Antibody Fv variants against a Sphingomonas RES domain-containing protein

The surface this antibody Fv covered on its target, a RES domain-containing protein from Sphingomonas, consisted mainly of a helix bearing aromatic, small and charged side chains, together with a short strand and the surrounding loops. All structures and outcomes here came from computation, and none was measured.

Target sequence: MRLWRISDWLTLDGVGGLTVGGRWHHAGRPIVYAADSSALALLEVLVHQHRAVRPAPYQLLEVEAPDDLAITDWPAGQDQHDAPFTADWGDAFLRAATTPLARVPSVIAPASWNYLLNPLHPDAARVRIVQAARWPWDARLFGRG

Starting design: VH: QVQLQESGPGLVKPSETLSLTCTVSGFSIYENSIHWVRQAPGKGLEWLGVIQVTGKSDYNTPFTSRLTISVDTSKNQFSLKLSSVTAADTAVYYCARLQALVLDHWGQGTLVTVSS VL: EIVLTQSPDFQSVTPKEKVTITCRASQSVSKILHWYQQKPDQSPKLLIKHANYLESGIPSRFSGSGSGTDFTLTINSLEAEDAATYYCQQMHDEPYTFGQGTKLEIK

Co-folded model of the target and the binder:
Amino acid sequence: MRLWRISDWLTLDGVGGLTVGGRWHHAGRPIVYAADSSALALLEVLVHQHRAVRPAPYQLLEVEAPDDLAITDWPAGQDQHDAPFTADWGDAFLRAATTPLARVPSVIAPASWNYLLNPLHPDAARVRIVQAARWPWDARLFGRG
Amino acid sequence: QVQLQESGPGLVKPSETLSLTCTVSGFSIYENSIHWVRQAPGKGLEWLGVIQVTGKSDYNTPFTSRLTISVDTSKNQFSLKLSSVTAADTAVYYCARLQALVLDHWGQGTLVTVSS
Amino acid sequence: EIVLTQSPDFQSVTPKEKVTITCRASQSVSKILHWYQQKPDQSPKLLIKHANYLESGIPSRFSGSGSGTDFTLTINSLEAEDAATYYCQQMHDEPYTFGQGTKLEIK
Repeated sequence: MRLWRISDWLTLDGVGGLTVGGRWHHAGRPIVYAADSSALALLEVLVHQHRAVRPAPYQLLEVEAPDDLAITDWPAGQDQHDAPFTADWGDAFLRAATTPLARVPSVIAPASWNYLLNPLHPDAARVRIVQAARWPWDARLFGRG
Repeated sequence: QVQLQESGPGLVKPSETLSLTCTVSGFSIYENSIHWVRQAPGKGLEWLGVIQVTGKSDYNTPFTSRLTISVDTSKNQFSLKLSSVTAADTAVYYCARLQALVLDHWGQGTLVTVSS
Repeated sequence: EIVLTQSPDFQSVTPKEKVTITCRASQSVSKILHWYQQKPDQSPKLLIKHANYLESGIPSRFSGSGSGTDFTLTINSLEAEDAATYYCQQMHDEPYTFGQGTKLEIK
């Protein structure tokens, strides 16, 4: 399957997770976030952008995850907006290391999924960047400021 | 249909090695890990450890020197060996499937008695 | 190691009454806490996962609540078949641990 990530780094080692926490993890472990579409990847970045400044071109990574890789699903009936539970659950997924990937809901776009890659799982090496390209931001995505 | 079944000898002598197998079907052993849990007669549940098909194992601290958990992927079989057993190791031994951080299906259990 | 302490250890209850069982963790386990029912000579059966989500096929008289360190299993309108031992379990951190159990008997 194809996953999509916006990053200036051409690696999936997830070392940023050691120092910066996110929705699905606390700082202290490596992790990679990837979206199920390039549009979702853009939306995930845009919710944190300054509206008055047009940023430099973004680097879009196309990531291949073989279809036979095991995936842990987000537990049924749980609220994806319930921080800190979302980060606590992601940390427990990383510690258990049962599967290389977890599938979690996007809190921004309904019926859309983000994937958490555990770089320390042995099968993480089968997840690869297959293409990277820089793209300009469309000016209409930024506010009038 | 998810199935797990433990098997092994019911009686083991002190100082010997307890050997059990868990045979599984109805789910992918590559998507789920198998955990071992035991219960001494009249007592509570004690997590022993886990093996993943990648060969990664994790054992509860008291058992790190005596416990070996392994998998035979060609037979869908998981094995537990506990060395140097004593009467304190008398218990019902369960294997259970982990699904999304939950042990959702358990085998029926097998009683192992350590006695001379 | 995260210790789970259940209360009470034992309770004798009248059918149709409400029963509350508590589980307290020595440190936060978030919502990564599960409840099991074990009848005599049977394996544990999953009742509630992630503190509050009822497993498929379990009667709606069972419910769970809590987060962090304090959790509750509730049985509304107890049935005779609910005579069993109940265990909480955390899967937040290894080693995974169980509460000591709560035995319910029916009068």

Residues are numbered sequentially along each chain, not by an antibody scheme. Each step was made on the running best, initially the starting design.

Step 1 changed heavy-chain Leu101 to Val and light-chain Tyr53 to Arg. The leucine had rested against target Trp89 and Ala92, and the tyrosine against target Ala76 and Gly77. Incorporating both was predicted to reduce affinity sharply. The variant could not be placed reliably on the target. Lost packing was a plausible cause, but neither replacement could be blamed alone.

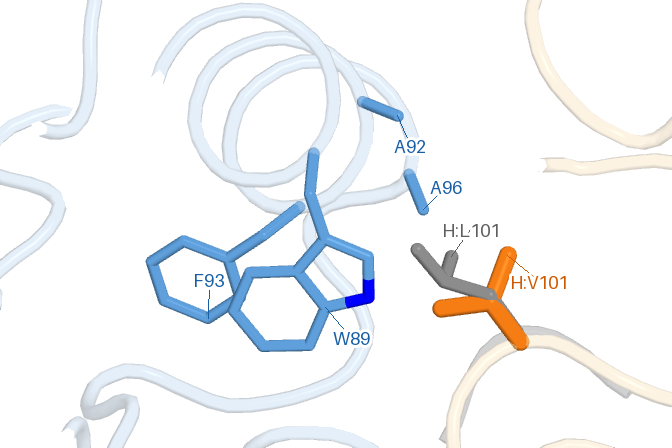
Heavy-chain Leu101 to Val overlaid on the earlier pose, with the old side chain gray, the new one orange and target Trp89, Ala92, Phe93 and Ala96 blue. Each close-up shows one of several predicted models, with close polar atoms joined by dashes; some don't hold up in repeat predictions, and the text doesn't count them.

Step 2 changed heavy-chain Glu31 to Val and light-chain Lys31 to Val. The glutamate had touched target Ala70, while the lysine had formed a salt bridge with target Asp82 and leaned on Phe85. In silico, affinity fell far below that of the running best. No dependable binding pose emerged. Valine cannot form the salt bridge, which may have been part of the cost.

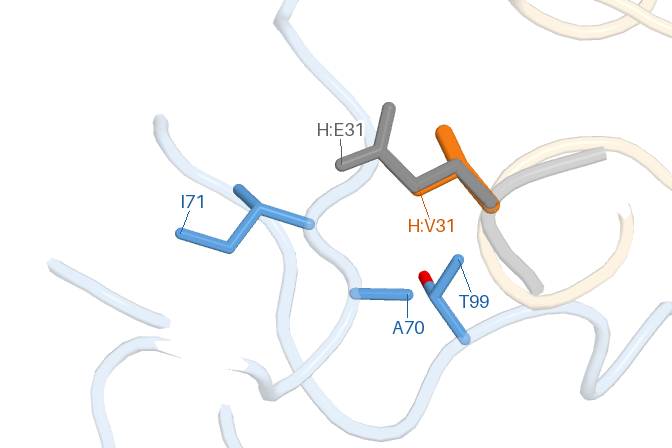
Heavy-chain Glu31 to Val overlaid on the earlier pose, near target Ala70, Ile71 and Thr99.

Step 3 changed light-chain His92 to Tyr in CDR-L3, where the histidine's backbone had hydrogen-bonded to target Arg95. This variant was expected to bind more tightly, and it became the running best. Tyrosine kept the backbone bond and added packing against target Asp88 and Arg95. Its larger ring probably spanned these residues, two helical turns apart, more fully.

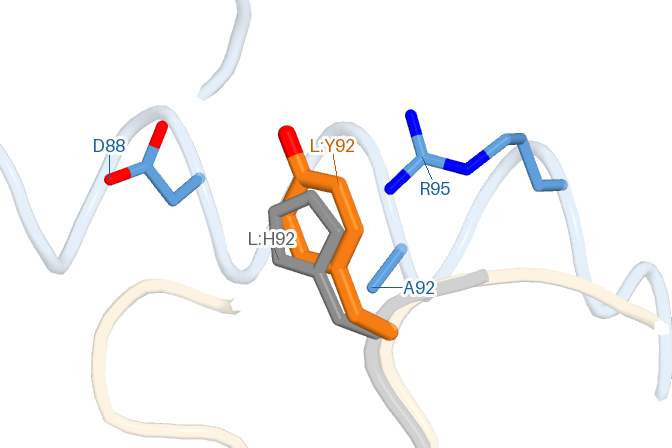
Light-chain His92 to Tyr, with target Asp88, Ala92 and Arg95.

Step 4 changed heavy-chain Gln52 to Asp and light-chain Tyr92 to Lys. The CDR-H2 glutamine had hydrogen-bonded to the backbone of target Ala96 and touched Thr98, and the tyrosine had lain across target Asp88 and Arg95. After these replacements, predicted affinity was much lower. The pose was too uncertain to read contacts from. Aspartate lacks glutamine's reach and donor group, and lysine would bring positive charge near target Arg95, so either could have hurt.

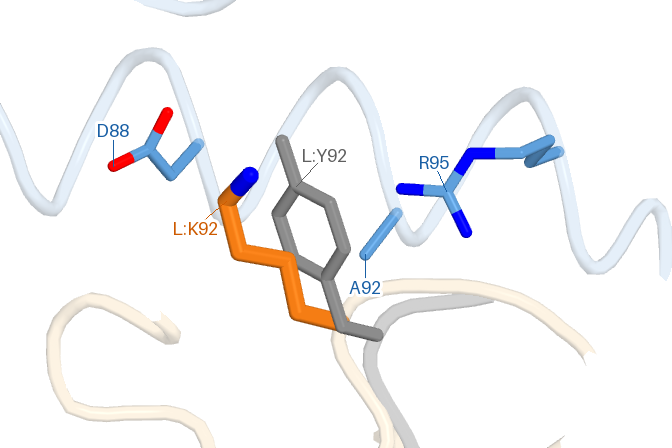
Light-chain Tyr92 to Lys, with target Asp88, Ala92 and Arg95.

Step 5 changed heavy-chain Thr54 to His in CDR-H2 and heavy-chain Leu98 to Asn in CDR-H3. The threonine had only grazed target His121, Pro122 and Asp123, and the leucine target Thr98. The computed verdict was stabilizing for binding, and both were carried forward. The histidine just reached target Asp123, and the asparagine target Thr98. Elsewhere, heavy-chain Glu31 gained packing on target Ala70, while light-chain His50 lost it on target Phe85. These contacts did not explain the gain.

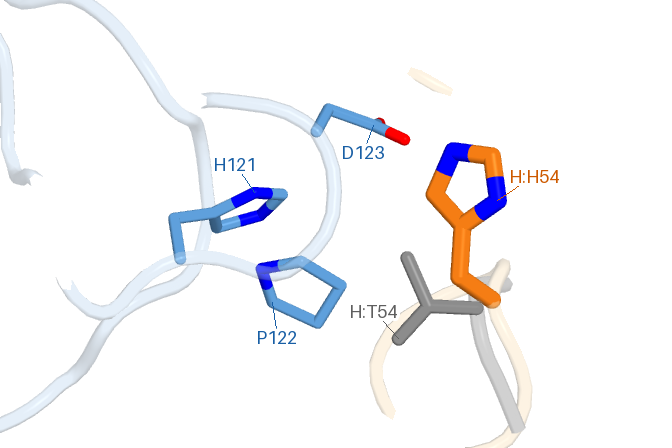
Heavy-chain Thr54 to His, with target His121, Pro122 and Asp123.

Step 6 changed heavy-chain Asn98 to Gln, lengthening a side chain that had hardly met target Thr98. Incorporating glutamine was predicted to reduce affinity greatly. It hydrogen-bonded to target Thr98, but packing was lost between heavy-chain Glu31 and target Ala70, and between light-chain Tyr92 and target Asp88. The extra length may have shifted the Fv, costing more than the bond returned.

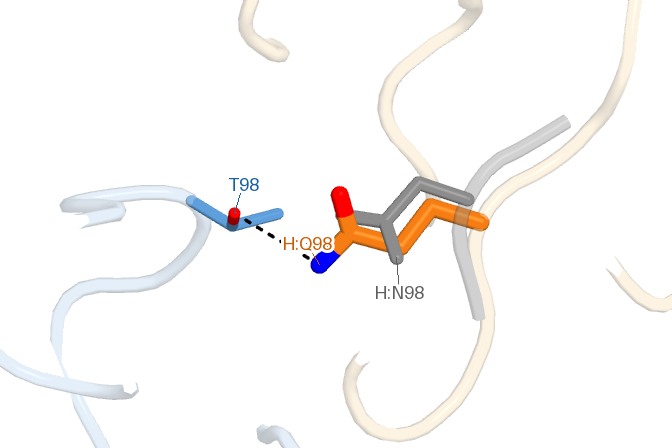
Heavy-chain Asn98 to Gln, beside target Thr98.

Step 7 changed light-chain Ile32 to Leu in CDR-L1 and light-chain Tyr53 to His in CDR-L2. The isoleucine had sat against target Trp89, and the tyrosine against target Ala76 and Gly77. The variant was expected to bind more weakly than the running best. Leucine still met target Trp89, while histidine packed only against target Gly77. A poorer fit to the tryptophan or less coverage of the loop could have been responsible.

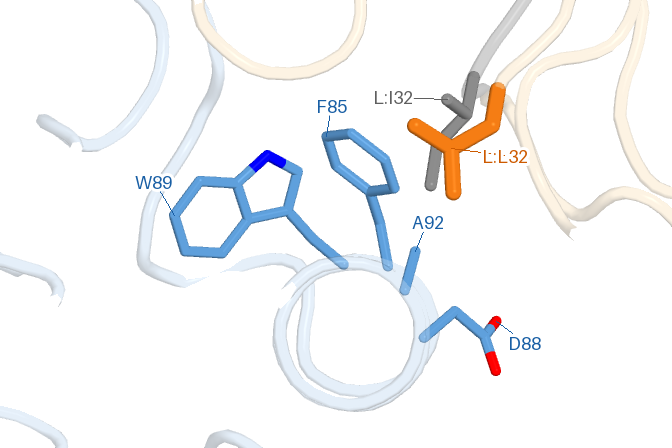
Light-chain Ile32 to Leu, with target Phe85, Asp88, Trp89 and Ala92.

Step 8 changed heavy-chain Tyr30 to Lys in CDR-H1 and light-chain Lys49 to Glu in the framework. The tyrosine had brushed target Ala70 and Thr99, and the lysine target Gln78. After the pair, predicted affinity was higher, and both joined the running best. The new lysine lightly touched target Asp68, Ala70, Thr98 and Thr99, and the glutamate skimmed target Pro75 and Gln78. Heavy-chain Gln52 also gained a hydrogen bond to target Thr98. Attraction between the lysine and target Asp68 may have helped, though neither replacement was tested alone.

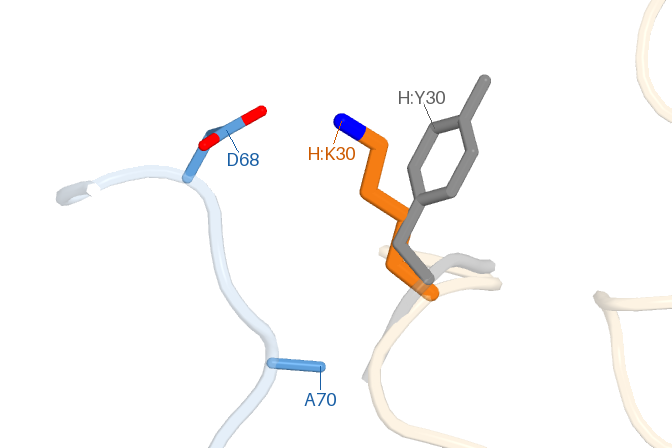
Heavy-chain Tyr30 to Lys, with target Asp68 and Ala70.

Step 9 changed heavy-chain Ser33 to Phe and heavy-chain Leu101 to Tyr. The serine had scarcely reached target Thr98, while the leucine had packed against target Trp89 and Ala92. The modelled verdict was strongly destabilizing for binding. Phenylalanine met target Ala70, Thr98 and Thr99, tyrosine met target Thr72, Trp89, Phe93 and Ala96, and heavy-chain Ala100 reached target Pro75. However, heavy-chain Gln52 lost its hydrogen bonds to target Ala96 and Thr98, and heavy-chain Glu31 lost its packing. The added bulk probably displaced these neighbours.

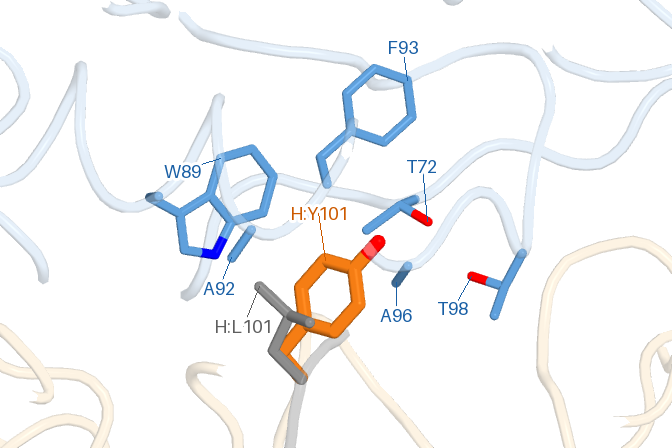
Heavy-chain Leu101 to Tyr, with target Thr72, Trp89, Ala92, Phe93, Ala96 and Thr98.

Step 10 changed light-chain Tyr92 to Asn, at the ring lying against target Asp88 and Arg95. Incorporating asparagine was predicted to reduce affinity. It kept the backbone bond and added a hydrogen bond to target Arg95, but the packing disappeared. A polar bond, competing with water, was apparently worth less here than a broad ring.

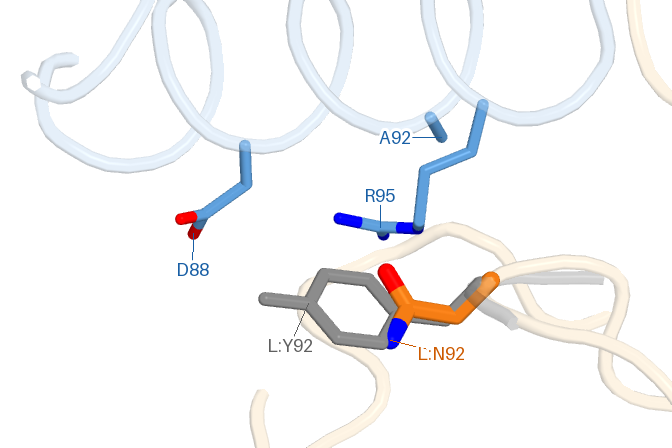
Light-chain Tyr92 to Asn, with target Asp88, Ala92 and Arg95.

Step 11 changed light-chain His50 to Tyr in CDR-L2, where histidine had contacted target Pro75 and Gln78. In silico, affinity improved, and this variant became the running best. Tyrosine retained those contacts, packed against target Phe85 and Trp89, and hydrogen-bonded to the tryptophan. A longer ring tipped with a hydroxyl likely suited this aromatic patch, which also offered a polar partner.

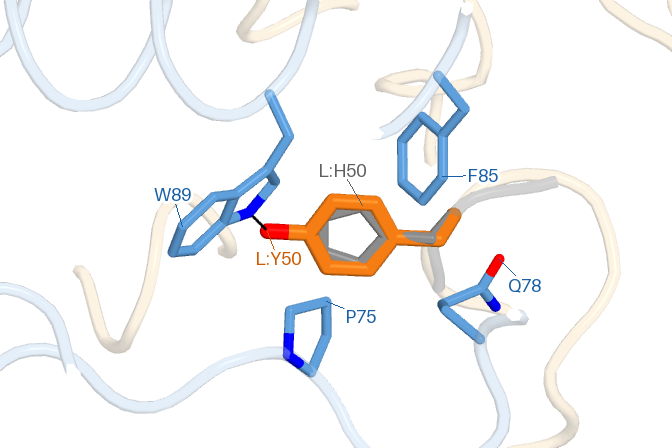
Light-chain His50 to Tyr, with target Pro75, Gln78, Phe85 and Trp89.

Step 12 returned heavy-chain His54 to Thr. By then the histidine lay against target His121 and Pro122. The variant was expected to bind about as tightly as the running best, so histidine stayed. Threonine only grazed target His121, suggesting that this packing added little. It also pointed to heavy-chain Asn98 as the likelier contributor in step 5, although the background had since changed.

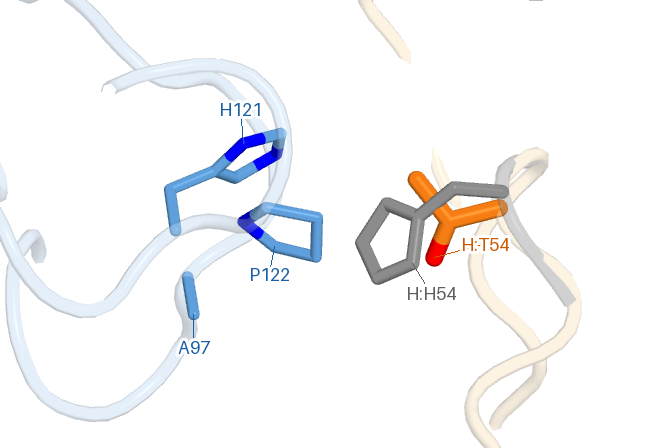
Heavy-chain His54 to Thr, with target Ala97, His121 and Pro122.

Step 13 changed heavy-chain Ser33 to His in CDR-H1, where serine had made marginal contact with target Thr98. After this replacement, computed affinity was lower. Histidine packed against that threonine, but heavy-chain Gln52 lost its hydrogen bond to it. As with phenylalanine in step 9, a ring here seemed to crowd the glutamine's interaction.

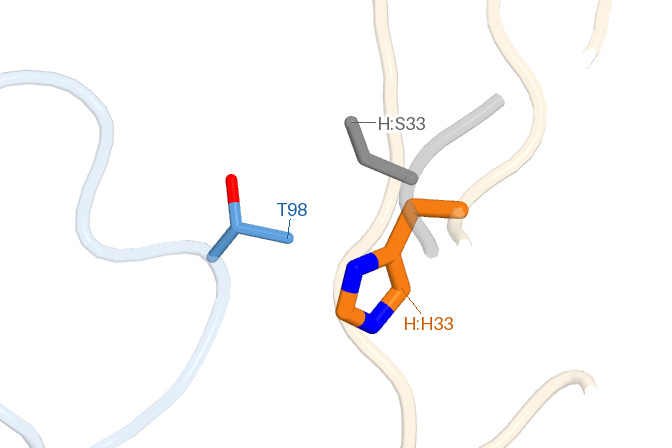
Heavy-chain Ser33 to His, beside target Thr98.

Step 14 changed light-chain Tyr50 to Thr and light-chain Tyr92 to Gly. The former ring had covered target Pro75, Gln78, Phe85 and Trp89, and the latter target Asp88 and Arg95. The predicted verdict was heavily destabilizing for binding. Threonine lost target Trp89 but kept the other packing and made a backbone hydrogen bond to target Gln78. Glycine held only its backbone bond to target Arg95, and heavy-chain Gln52 lost its bond to target Thr98. Taking both rings off the helix probably accounted for the large drop.

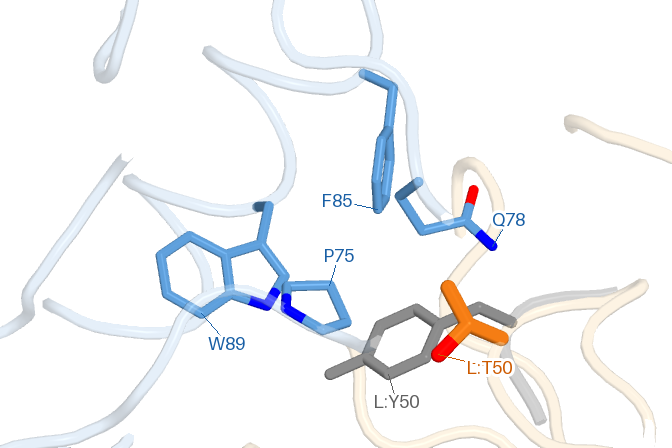
Light-chain Tyr50 to Thr, with target Pro75, Gln78, Phe85 and Trp89.

Step 15 changed light-chain Tyr53 to His alone, where tyrosine had rested on target Ala76 and Gly77. Incorporating histidine was predicted to leave affinity about the same, and tyrosine was retained. Histidine merely brushed target Ala76, Gly77 and Gln78, so close packing there seemed dispensable. That made light-chain Ile32 to Leu the likelier cause of the decline in step 7.

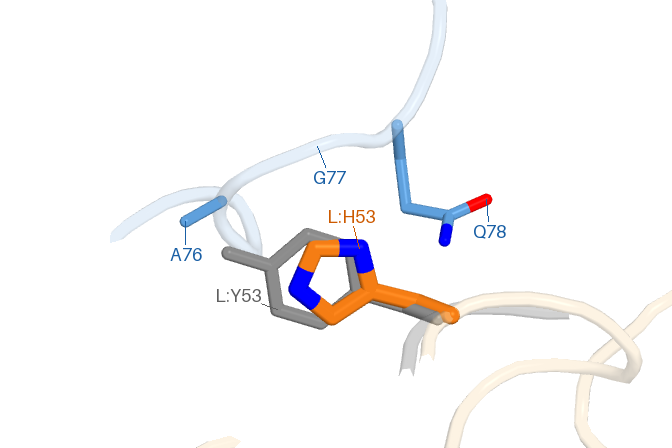
Light-chain Tyr53 to His, with target Ala76, Gly77 and Gln78.

Step 16 changed light-chain Tyr92 to Trp, again at the contact with target Asp88 and Arg95. In silico, affinity was on par with the running best, which stayed unchanged. Tryptophan preserved the packing and backbone bond, though light-chain Asp93 stopped packing against target Arg95. Either large aromatic ring appeared sufficient.

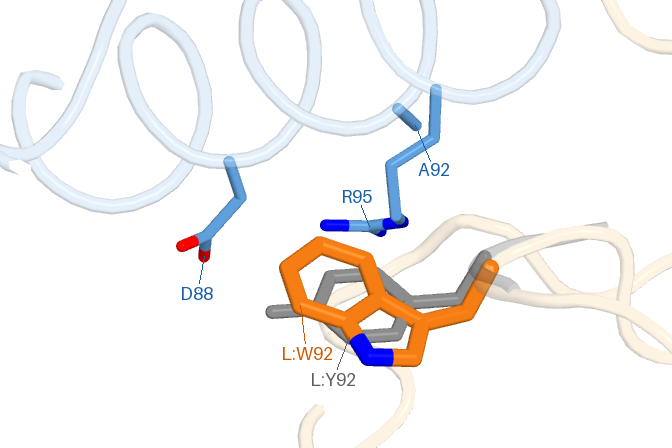
Light-chain Tyr92 to Trp, with target Asp88, Ala92 and Arg95.

The overall best was the step 11 variant, predicted to bind far better than the start. It carried heavy-chain Tyr30 to Lys, Thr54 to His and Leu98 to Asn, with light-chain Lys49 to Glu, His50 to Tyr and His92 to Tyr.

Final design: VH: QVQLQESGPGLVKPSETLSLTCTVSGFSIKENSIHWVRQAPGKGLEWLGVIQVHGKSDYNTPFTSRLTISVDTSKNQFSLKLSSVTAADTAVYYCARNQALVLDHWGQGTLVTVSS VL: EIVLTQSPDFQSVTPKEKVTITCRASQSVSKILHWYQQKPDQSPKLLIEYANYLESGIPSRFSGSGSGTDFTLTINSLEAEDAATYYCQQMYDEPYTFGQGTKLEIK

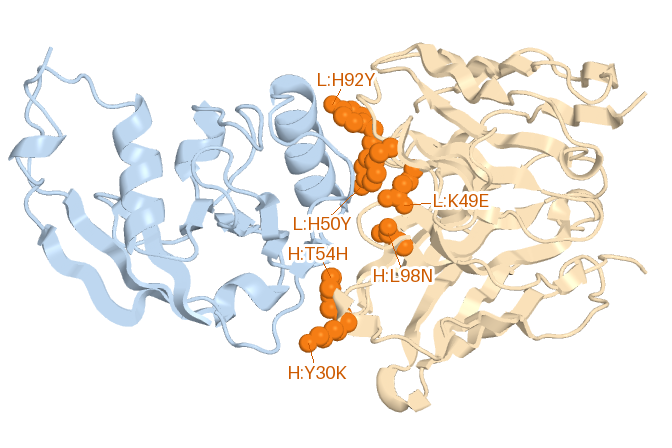
The final complex, with the target pale blue, the binder pale orange and side chains that differ from the start as orange spheres.

Against this target, the predictions favored large aromatic side chains along the helix: tyrosine at light-chain 50 facing target Phe85 and Trp89, and tyrosine or tryptophan at light-chain 92 across target Asp88 and Arg95. They also favored keeping aliphatic light-chain Ile32 and heavy-chain Leu101 beside target Trp89, positive light-chain Lys31 near target Asp82, and heavy-chain Gln52 hydrogen-bonded to target Ala96 and Thr98, although these were only ever replaced alongside another residue. Light-chain Ser30, Asn52 and Asp93 supplied polar contacts to target Asp88, Gln78 and Arg95, respectively, but were never varied. Heavy-chain Lys30 and light-chain Glu49 were favored as a pair, while heavy-chain 54 accepted histidine or threonine and light-chain 53 tyrosine or histidine.

The predictions argued against shrinking the rings at light-chain 50 and 92, putting a ring in place of heavy-chain Ser33, or lengthening heavy-chain Asn98. Near target Thr98 they favored compact polar side chains at those two heavy-chain positions, where the larger replacements gained contacts of their own at the expense of others.